# A minibinder along the strands and loops of geranylgeranyl reductase

The starting design is a 67-residue minibinder that lays three strands against geranylgeranyl reductase from Candidatus Altarchaeota. All structures and binding effects described here are computed; nothing has been measured.

Target sequence: MNYDVIVVGAGPGGSTAARQCALNGLRTLLLEKEKLPRYKPCGGGVTSKTVSLLDFKIEEKLIERECYGVRFHYRSREIEVKMPFRIAILTSRDKFDMYLAEKAMDAGAELRDSERVRSLDLRKDGVNIKTDNSRYKASAVIGADGINSIISRYVRGRFKSIELALGLEAEIPVNAENIEDPDMISAYFGYAPRGYGWVFPKREHLSVGVVGVLSGFRNPGNIFTNFLRRLNLNTDVKYHAHLLPFGGYDRTAYSDRILLVGDAAGFVDPLIGEGISYAINSGRIAADVMVNAHERGDFSKTGLKEYDTMCHDAFGGYLKDALRVSQLAYKHPEVFVKMLVSNRSLVNKTLEVSTGRITYREYRRWVLVRIPYYCIRSIFL

Starting design: MKQKPIVLFLDDGSILVLFVNEKKYDKVKKELKEKGIDEDYGNDFYLEEVKKLIKDNKDIIELFLVK

Computed backbone of the complex, before any changes:
């Protein structure tokens, strides 16, 4: 079984990469370890930036809610901002991921689910891929297999605990008529270390969770239970743990015959924890690099090096600046959060950067000029 | 009470996160390492083998399985 490219993982990044490879005439196999559709613990927020990366429409049946604003809470303080434009849609990852995988198949990619990759064997003329059930051959591999990536081990190794954030999430049934302001998403600060609790309203459920830096977390199960109690929600609920990488862009994401995308590469915004847009963007770029490598007949590390430059230009500089903003905020987290929940203009600007309307460099410059004003206001509020 | 995490990457692609009392952290890491489980440099581990080794360890406060 000979392919030009094998993509490992059928999340947003992998399905996008497989679709783009197939559209450009590469014989493409998409491997997924679980049977699709499959559950993934996630708030399900797909920012307007992410939607703009797709060259096809997201069908209305996938849209649980359209979001136009945020409500931020810290202790007794609350602030609410509503934008004149949609900031995100809320979806379920099982449906969203399946939809993207179907788009890849429509483009000519072959999908094999229930097909866990166990190892790679790099050769001069290609790469052999061993799964639980079969063996495949390809010229190159795209690792899109998330935080648990086996492919990343052939490039950079596994994430260290200091690079990780822990999230706990539950889907809590509610009556649709009891959801007030369903076009708003809420974030609660002060529950998780260098993180937040969230409430995302869907059609008949709330997505409720907490996320924080792993190394600073104490009693995360109790923190989640206390958060549910604070919200007057049932504390006897099934919840799921997940990990996400943080720490910005600077990681090796390419090697001989291998590119990494999305969470496997660590492409996650270290301030807000958003990764779907970078998974999709890096998936498209990875596919373009593989097309070029195929045309040149060069899948060496040197031949794939342009991947690093292309990712940097597209989003890597943005993620580096996001890390600098995050590090500044984490030095004085109480001050940062107080400024955020006390100043509508700061919330507005923060939504502009998180939806991609401005860069983190522009955001940082805008904030720095206004720090004395914001600090004074946060003291008196 | 302060806690420290131990992160174990498992053979089936899942991750096991252990939260350990800070005072017992080095002891628990040493015990795991002596049994061939090394967070920092170890190979993948089978979930059932890890579960067997940690089943009665009172120094592990919480654990989370990440699929």
């Amino acid at each position: 079984m000979n392919y030009d490219v094998i993509v490992v993982g059928a999340g947003p990044g992998g399905s996008t990469a497989a679709r783009q490879c197939a559209l450009n005439g590469l014989r493409t196999l998409l491997l997924e370890k679980e049977k699709l559709p499959r559950y993934k613990p996630c708030g399900g927020g797909v920012t307007s930036k992410t939607v703009s990366l797709l060259d096809f429409k997201i069908e209305e049946k996938l849209i649980e809610r359209e979001c136009y604003g945020v409500r931020f809470h810290y202790r007794s303080r609350e602030i609410e901002v509503k934008m004149p434009f949609r900031i995100a849609i809320l979806t379920s990852r099982d449906k969203f991921d399946m939809y993207l995988a179907e788009k890849a198949m429509d483009a000519g990619a072959e999908l094999r689910d229930s097909e866990r990759v166990r190892s790679l064997d790099l050769r001069k003329d290609g790469v052999n891929i061993k799964t639980d059930n079969s063996r495949y051959k390809a010229s190159a591999v795209i690792g899109a297999d998330g935080i648990n990536s086996i492919i990343s081990r052939y490039v950079r190794g596994r994430f260290k605990s200091i690079e990780l954030a822990l999230g706990l999430e539950a889907e809590i049934p509610v009556n649709a008529e009891n959801i007030e302001d369903p076009d708003m998403i809420s974030a609660y600060f002060g529950y998780a270390p260098r993180g937040y609790g969230w409430v995302f309203p869907k059609r008949e459920h709330l997505s409720v969770g907490v996320v924080g830096v792993l190394s600073g977390f104490r009693n995360p199960g109790n923190i989640f239970t206390n958060f549910l109690r604070r919200l007057n929600l049932n504390t006897d609920v099934k919840y799921h743990a997940h990990l996400l990488p943080f720490g910005g862009y600077d990681r090796t994401a390419y090697s001989d015959r291998i590119l990494l995308v999305g969470d496997a590469a660590g492409f996650v915004d270290p301030l807000i924890g958003e990764g779907i847009s970078y998974a999709i963007n890096s998936g498209r770029i990875a596919a373009d690099v593989m097309v070029n490598a195929h045309e040149r007949g060069d899948f060496s590390k040197t031949g794939l090096k342009e991947y690093d430059t292309m990712c940097h230009d597209a989003f890597g500089g943005y993620l580096k600046d996001a890390l600098r903003v995050s590090q500044l905020a984490y030095k004085h987290p109480e001050v940062f959060v107080k400024m955020l929940v006390s100043n509508r203009s700061l919330v507005n600007k923060t939504l502009e950067v998180s939806t991609g309307r401005i860069t983190y460099r522009e955001y940082r410059r805008w904030v720095l000029v206004r720090i004395p004003y914001y600090c004074i206001r946060s003291i008196f509020l | 009470m302060k806690q420290k995490p131990i992160v174990l990457f498992l053979d089936d692609g899942s991750i096991l996160v252990l939260f350990v009392n800070e005072k017992k952290y080095d002891k628990v890491k040493k015990e795991l390492k002596e049994k061939g489980i090394d967070e920092d440099y170890g190979n993948d581990f089978y979930l059932e083998e890890v579960k067997k080794l940690i089943k009665d360890n009172k120094d592990i406060i919480e654990l989370f399985l990440v699929k």

The binder's first strand runs past the target's Arg218, Leu214, Ser161 and Arg158. On the second and third strands, Phe19 and Phe64 rest on a largely nonpolar surface that includes the target's Leu166, Leu168 and Pro220, while Glu62 hydrogen-bonds to the backbone of target Gly221. Binder loops add salt bridges to the target's Arg118, Arg153 and Arg158.

Each variant is built from, and compared with, the best design so far, called the parent. All substitutions are in the binder.

## The strands and their polar rim

Together, Phe9Tyr, Ile15Thr, Tyr41Glu and Gly42Asp increase the binder's predicted affinity. Tyr9 still lies against target Arg158, and its hydroxyl allows a hydrogen bond to the backbone of Phe159. Thr15 keeps the packing on target Leu243 and hydrogen-bonds to Asn148, which isoleucine only leaned on. Asp42 replaces glycine's backbone bond to target Arg158 with a salt bridge to Arg153. Position 41 has no lasting contact before or after. Better pairing of polar groups plausibly helps, though no single substitution can be credited. This variant becomes the parent.

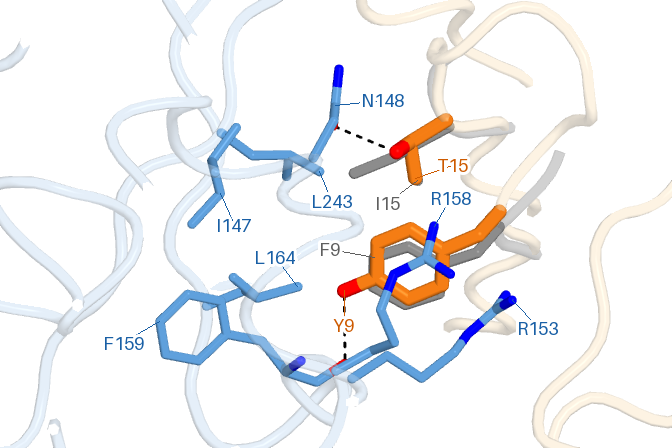
Phe9Tyr and Ile15Thr, with old side chains in gray, new ones in orange, and target residues including Asn148, Arg158, Phe159 and Leu243 in blue. The close-ups each come from a single predicted structure, whose polar contacts are dashed; a bond that most other predictions lack is treated as absent in the text.

The variant with Val7Ser, Phe19Leu, Glu62Arg and Phe64Tyr shows a large predicted affinity loss. Ser7 gives up valine's packing on target Ser161 and Leu164 for a backbone bond to Arg158. Leu19 retains target Pro220 but no longer reaches Leu166 or Leu214. Arg62 loses glutamate's hold on target Asn219 and Gly221, although Tyr64 keeps its packing and bonds to Gly221 itself. Binder Gln3 and Tyr9 also lose hydrogen bonds. The damage may be cumulative, and the parent stays.

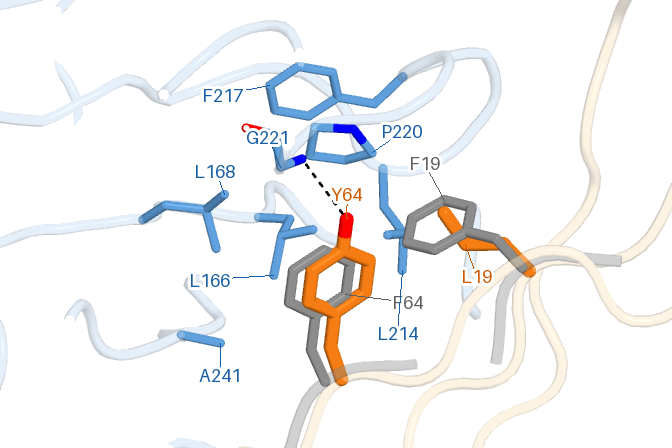
Phe64Tyr and Phe19Leu beside target Leu166, Leu168, Leu214, Pro220 and Gly221.

## The C-terminus and the loops

Our model estimates that Lys67Arg leaves binding about the same. Both residues hydrogen-bond to target Asn148 through their backbone, so exchanging one basic side chain for another has little to alter. The parent is retained.

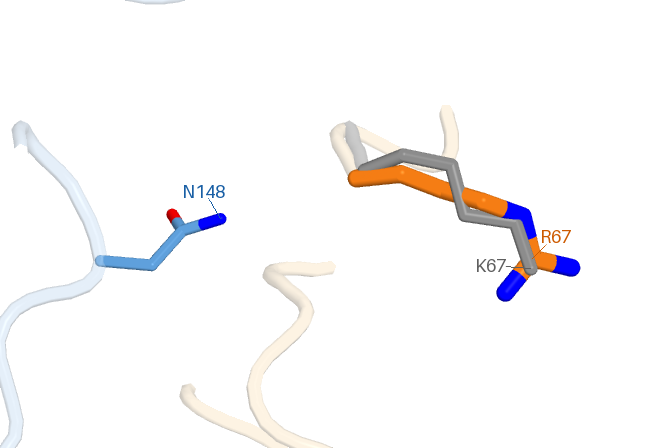
Lys67Arg near target Asn148.

All told, the Phe45Met variant is predicted to bind much as the parent does, and it is not kept. Neither side chain at this loop position has a steady target contact. Elsewhere, binder Asp40 picks up target Lys160 and Ser161, and Phe19 reaches Phe217, while Asp11 and Gly13 lose backbone bonds.

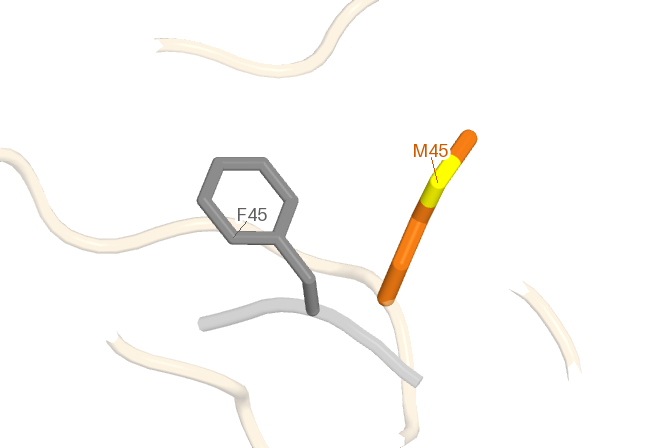
Phe45Met, with no target residue close enough to draw.

Asp42Ser does not appreciably alter predicted affinity. The short, neutral serine only grazes target Arg153, where aspartate packed and formed a salt bridge. That charge pair therefore seems dispensable, perhaps because water competes well for it. The parent keeps Asp42.

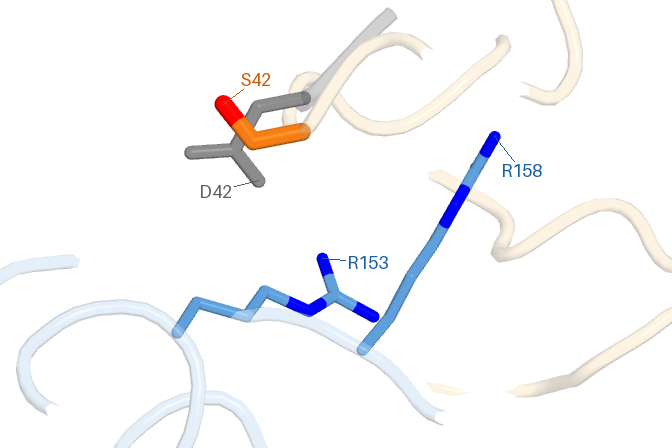
Asp42Ser beside target Arg153 and Arg158.

Combining Gln3Tyr, Glu39Gln, Asp42Trp and Phe64Trp gives a predicted affinity loss. Tyr3 trades hydrogen bonds with target Asn219 for packing and a backbone bond at Arg218. Position 39, previously just brushing target Ser161, gains a backbone bond to Arg158. Trp42 spreads over target Arg153, Gly157 and Arg158 in place of the salt bridge. Trp64, however, hardly meets the patch that phenylalanine covered, and the whole binder shifts. The larger rings may not fit the original seating. The variant is dropped.

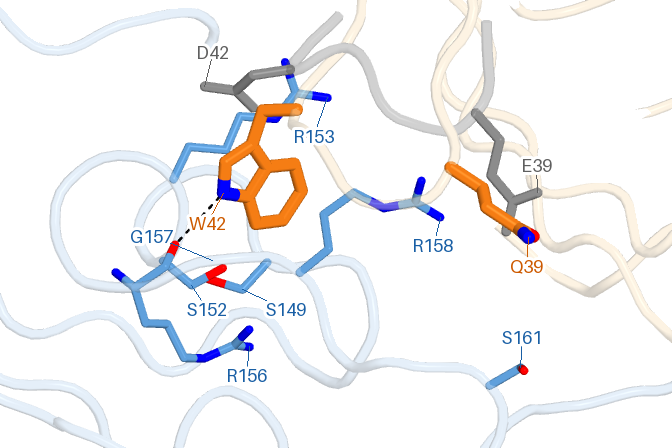
Asp42Trp and Glu39Gln near target Arg153, Arg156, Gly157, Arg158 and Ser161.

By the model's estimate, Lys67Ala makes little difference to binding. The backbone bond to target Asn148 survives removal of most of the side chain, suggesting that lysine's length and charge contribute little. Other contacts rearrange as they did with Phe45Met, and the parent stands.

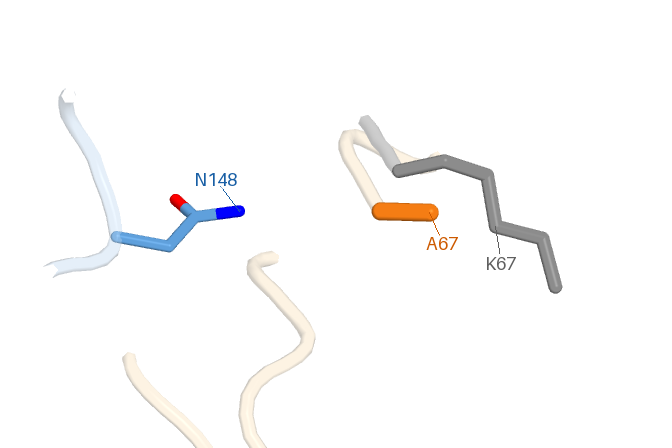
Lys67Ala next to target Asn148.

Overall, the variant carrying Gly13Glu, Phe19Ile, Asp42Glu and Glu62Ile is expected to bind more weakly. Glu13 adds salt bridges to target Lys33 and Arg116, but also sits near the like charge of Asp145. The longer Glu42 pairs with target Arg158 as well as Arg153. Meanwhile, Ile19 loses the ring's nonpolar packing, and Ile62 loses the contacts with target Asn219 and Gly221. The extra salt bridges apparently cannot offset these costs, and the variant is set aside.

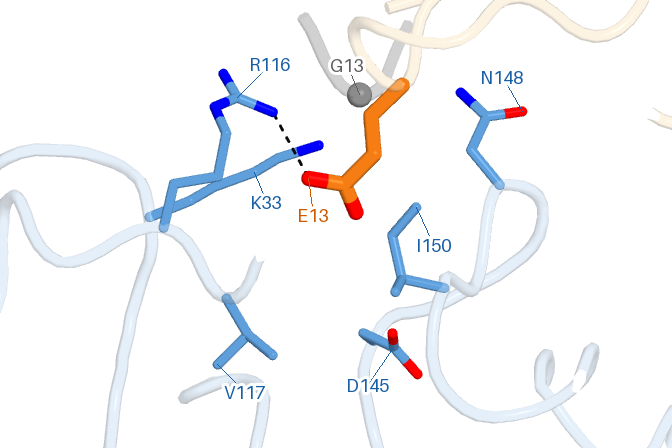
Gly13Glu among target Lys33, Arg116, Asp145, Asn148 and Ile150.

Lys67Asn leaves the binder's computed affinity essentially unchanged. Asparagine makes the same backbone bond to target Asn148 as lysine, arginine and alanine, again pointing to a tolerant position. The parent remains.

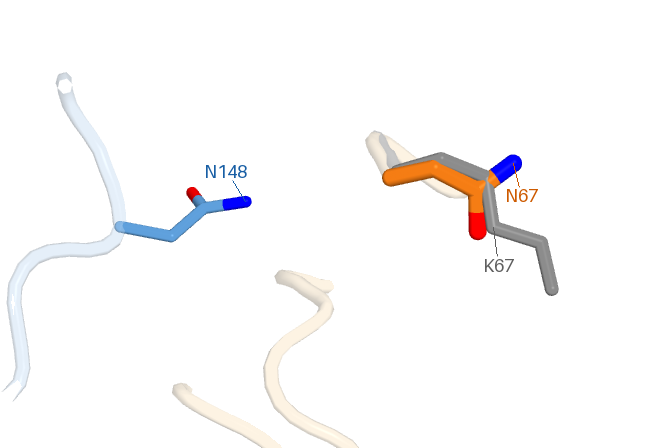
Lys67Asn alongside target Asn148.

## The nonpolar face and its surroundings

For the variant with Ser14Phe, Phe19Gln, Asp42Lys and Glu62Phe, the prediction is a large affinity loss. Phe14, like serine, scarcely reaches target Asn148. Polar Gln19 only skims the surface where phenylalanine packed, and binder Phe64 loses target Leu166. Lys42 cannot form a salt bridge with target Arg153. Phe62 rests on target Asn219 but lacks the bond to Gly221. Since Asp42 proved dispensable, positions 19 and 62 are the likelier causes, though neither is isolated. The parent is kept.

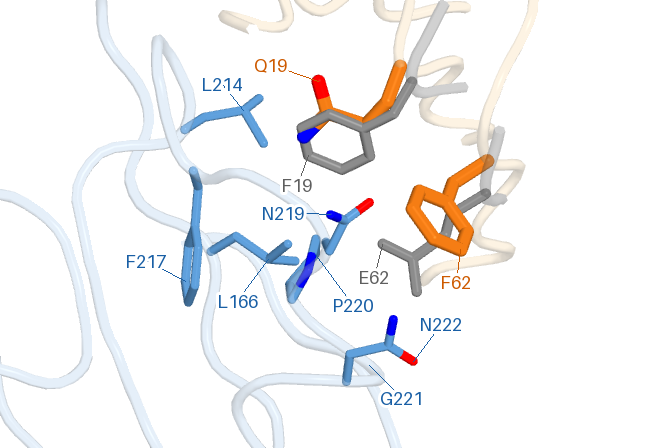
Phe19Gln and Glu62Phe near target Leu166, Leu214, Phe217, Asn219 and Gly221.

The model estimates that Val7Ile, Phe19Met, Asn43Tyr and Lys67Pro together leave binding about level. Met19 holds only target Pro220, but Ile7 now covers Leu214 in place of Leu164. Tyr43 packs on target Arg158, whereas asparagine merely grazed Arg153, and Pro67 preserves the backbone bond to Asn148. Reduced packing at 19 can thus be tolerated, possibly because other contacts compensate and Glu62 remains. The variant is not adopted.

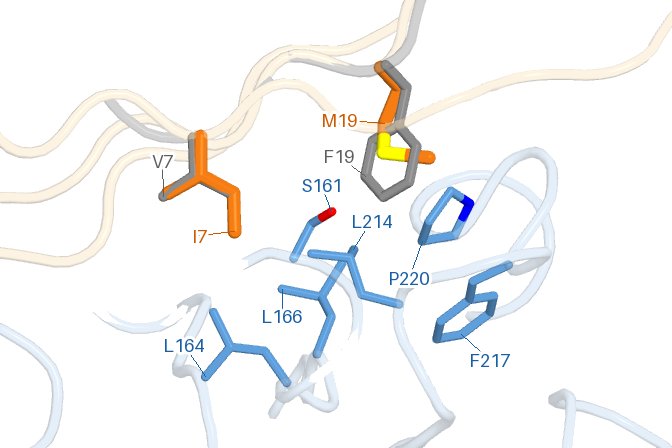
Val7Ile and Phe19Met beside target Ser161, Leu164, Leu166, Leu214 and Pro220.

On balance, the Leu65Val variant is predicted to bind more strongly, and it becomes the parent. Both side chains make only glancing contact with target Ala241. Binder Phe19 gains target Phe217 and Asp40 gains Lys160 and Ser161, while Gly13, Thr15 and Asp44 lose contacts. Those same gains appeared without benefit in Phe45Met and Lys67Ala, so the contacts do not explain the result. Valine's preference for strands may steady the segment between Phe64 and Val66.

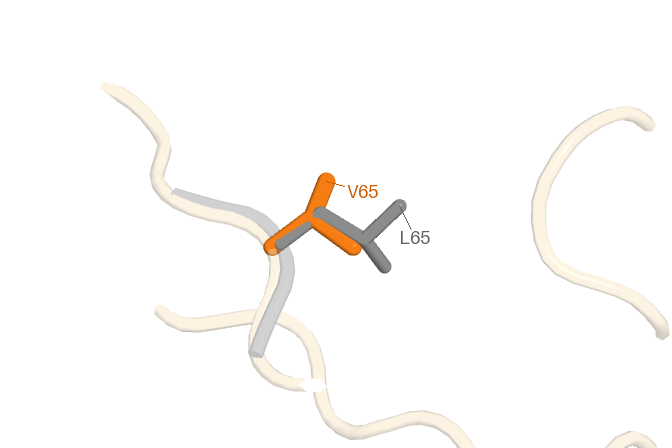
Leu65Val, with no target residue near enough to be shown.

The set Pro5Asn, Asp40Arg, Tyr46Leu and Glu62Asn lowers predicted affinity. Asn5 keeps proline's packing on target Leu214 and adds hydrogen bonds there and to Ser161. Arg40 loses aspartate's contacts with target Lys160 and Ser161, as might be expected of a positive charge near lysine. Leu46 drops a marginal contact with target Arg118, and the shorter Asn62 no longer bonds to Gly221. Positions 40 and 62 are both plausible causes. The Leu65Val parent stays.

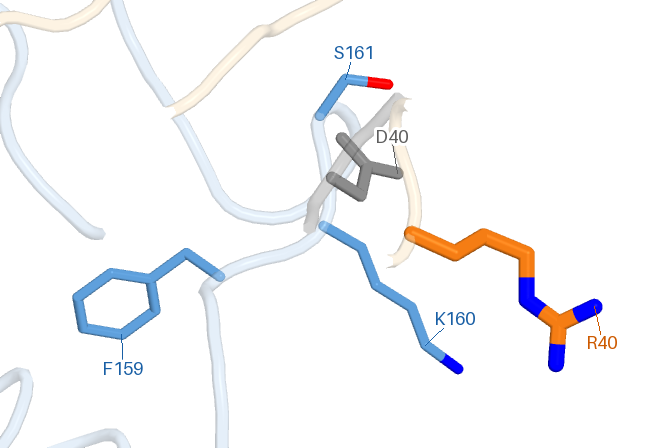
Asp40Arg near target Phe159, Lys160 and Ser161.

Tyr46Met yields roughly the same predicted affinity as the parent. Tyrosine only brushes target Arg118 and methionine has no steady contact, so little is at stake. Tyr46 is retained.

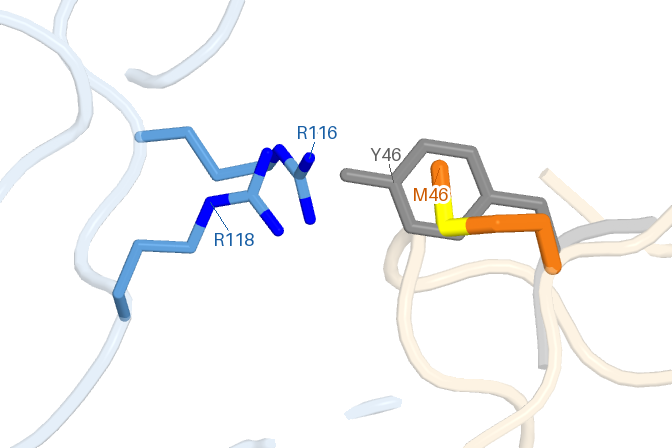
Tyr46Met near target Arg116 and Arg118.

## What the target asks of a binder

The best design carries Phe9Tyr, Ile15Thr, Tyr41Glu, Gly42Asp and Leu65Val. Its predicted binding is far better than the starting design's, and its interface is modelled with confidence.

Final design: MKQKPIVLYLDDGSTLVLFVNEKKYDKVKKELKEKGIDEDEDNDFYLEEVKKLIKDNKDIIELFVVK

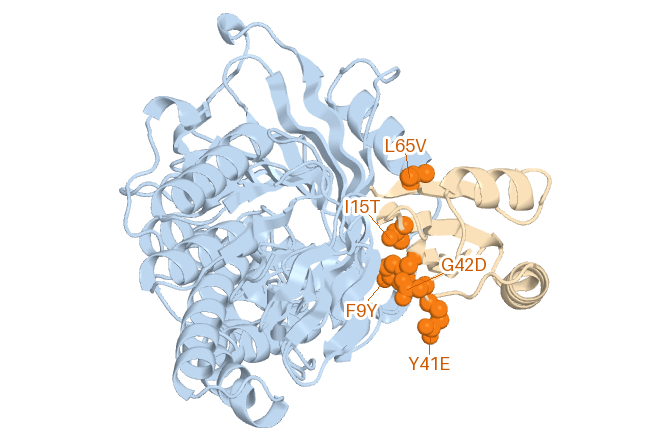
The final complex, with the target in pale blue, the binder in pale orange and side chains that differ from the start as orange spheres.

The predictions favor a nonpolar center on the binder's strands. Phe19 and Phe64 cover the target's Leu166 and Pro220 region, with Val7 on Leu164, and Val17 and Val66 on Leu243. Valine is also preferred to leucine at 65, although it hardly meets the target.

Around this center, the predictions favor hydrogen-bonding side chains: binder Gln3, Tyr9, Thr15 and Glu62, facing target Asn219, Phe159, Asn148 and Gly221, respectively. Every variant replacing Glu62 fares worse, though always alongside other substitutions. Acidic binder residues at 11, 40 and 42 suit the target's basic rim, but Asp42 is optional, and positions 45, 46 and 67 accept the replacements tried.

The predictions argue against combinations that strip packing from 19 while removing Glu62, that put tryptophan at both 42 and 64, or that reverse the charge at 40 while shortening 62. New contacts at the rim do not appear to repay losses in the center.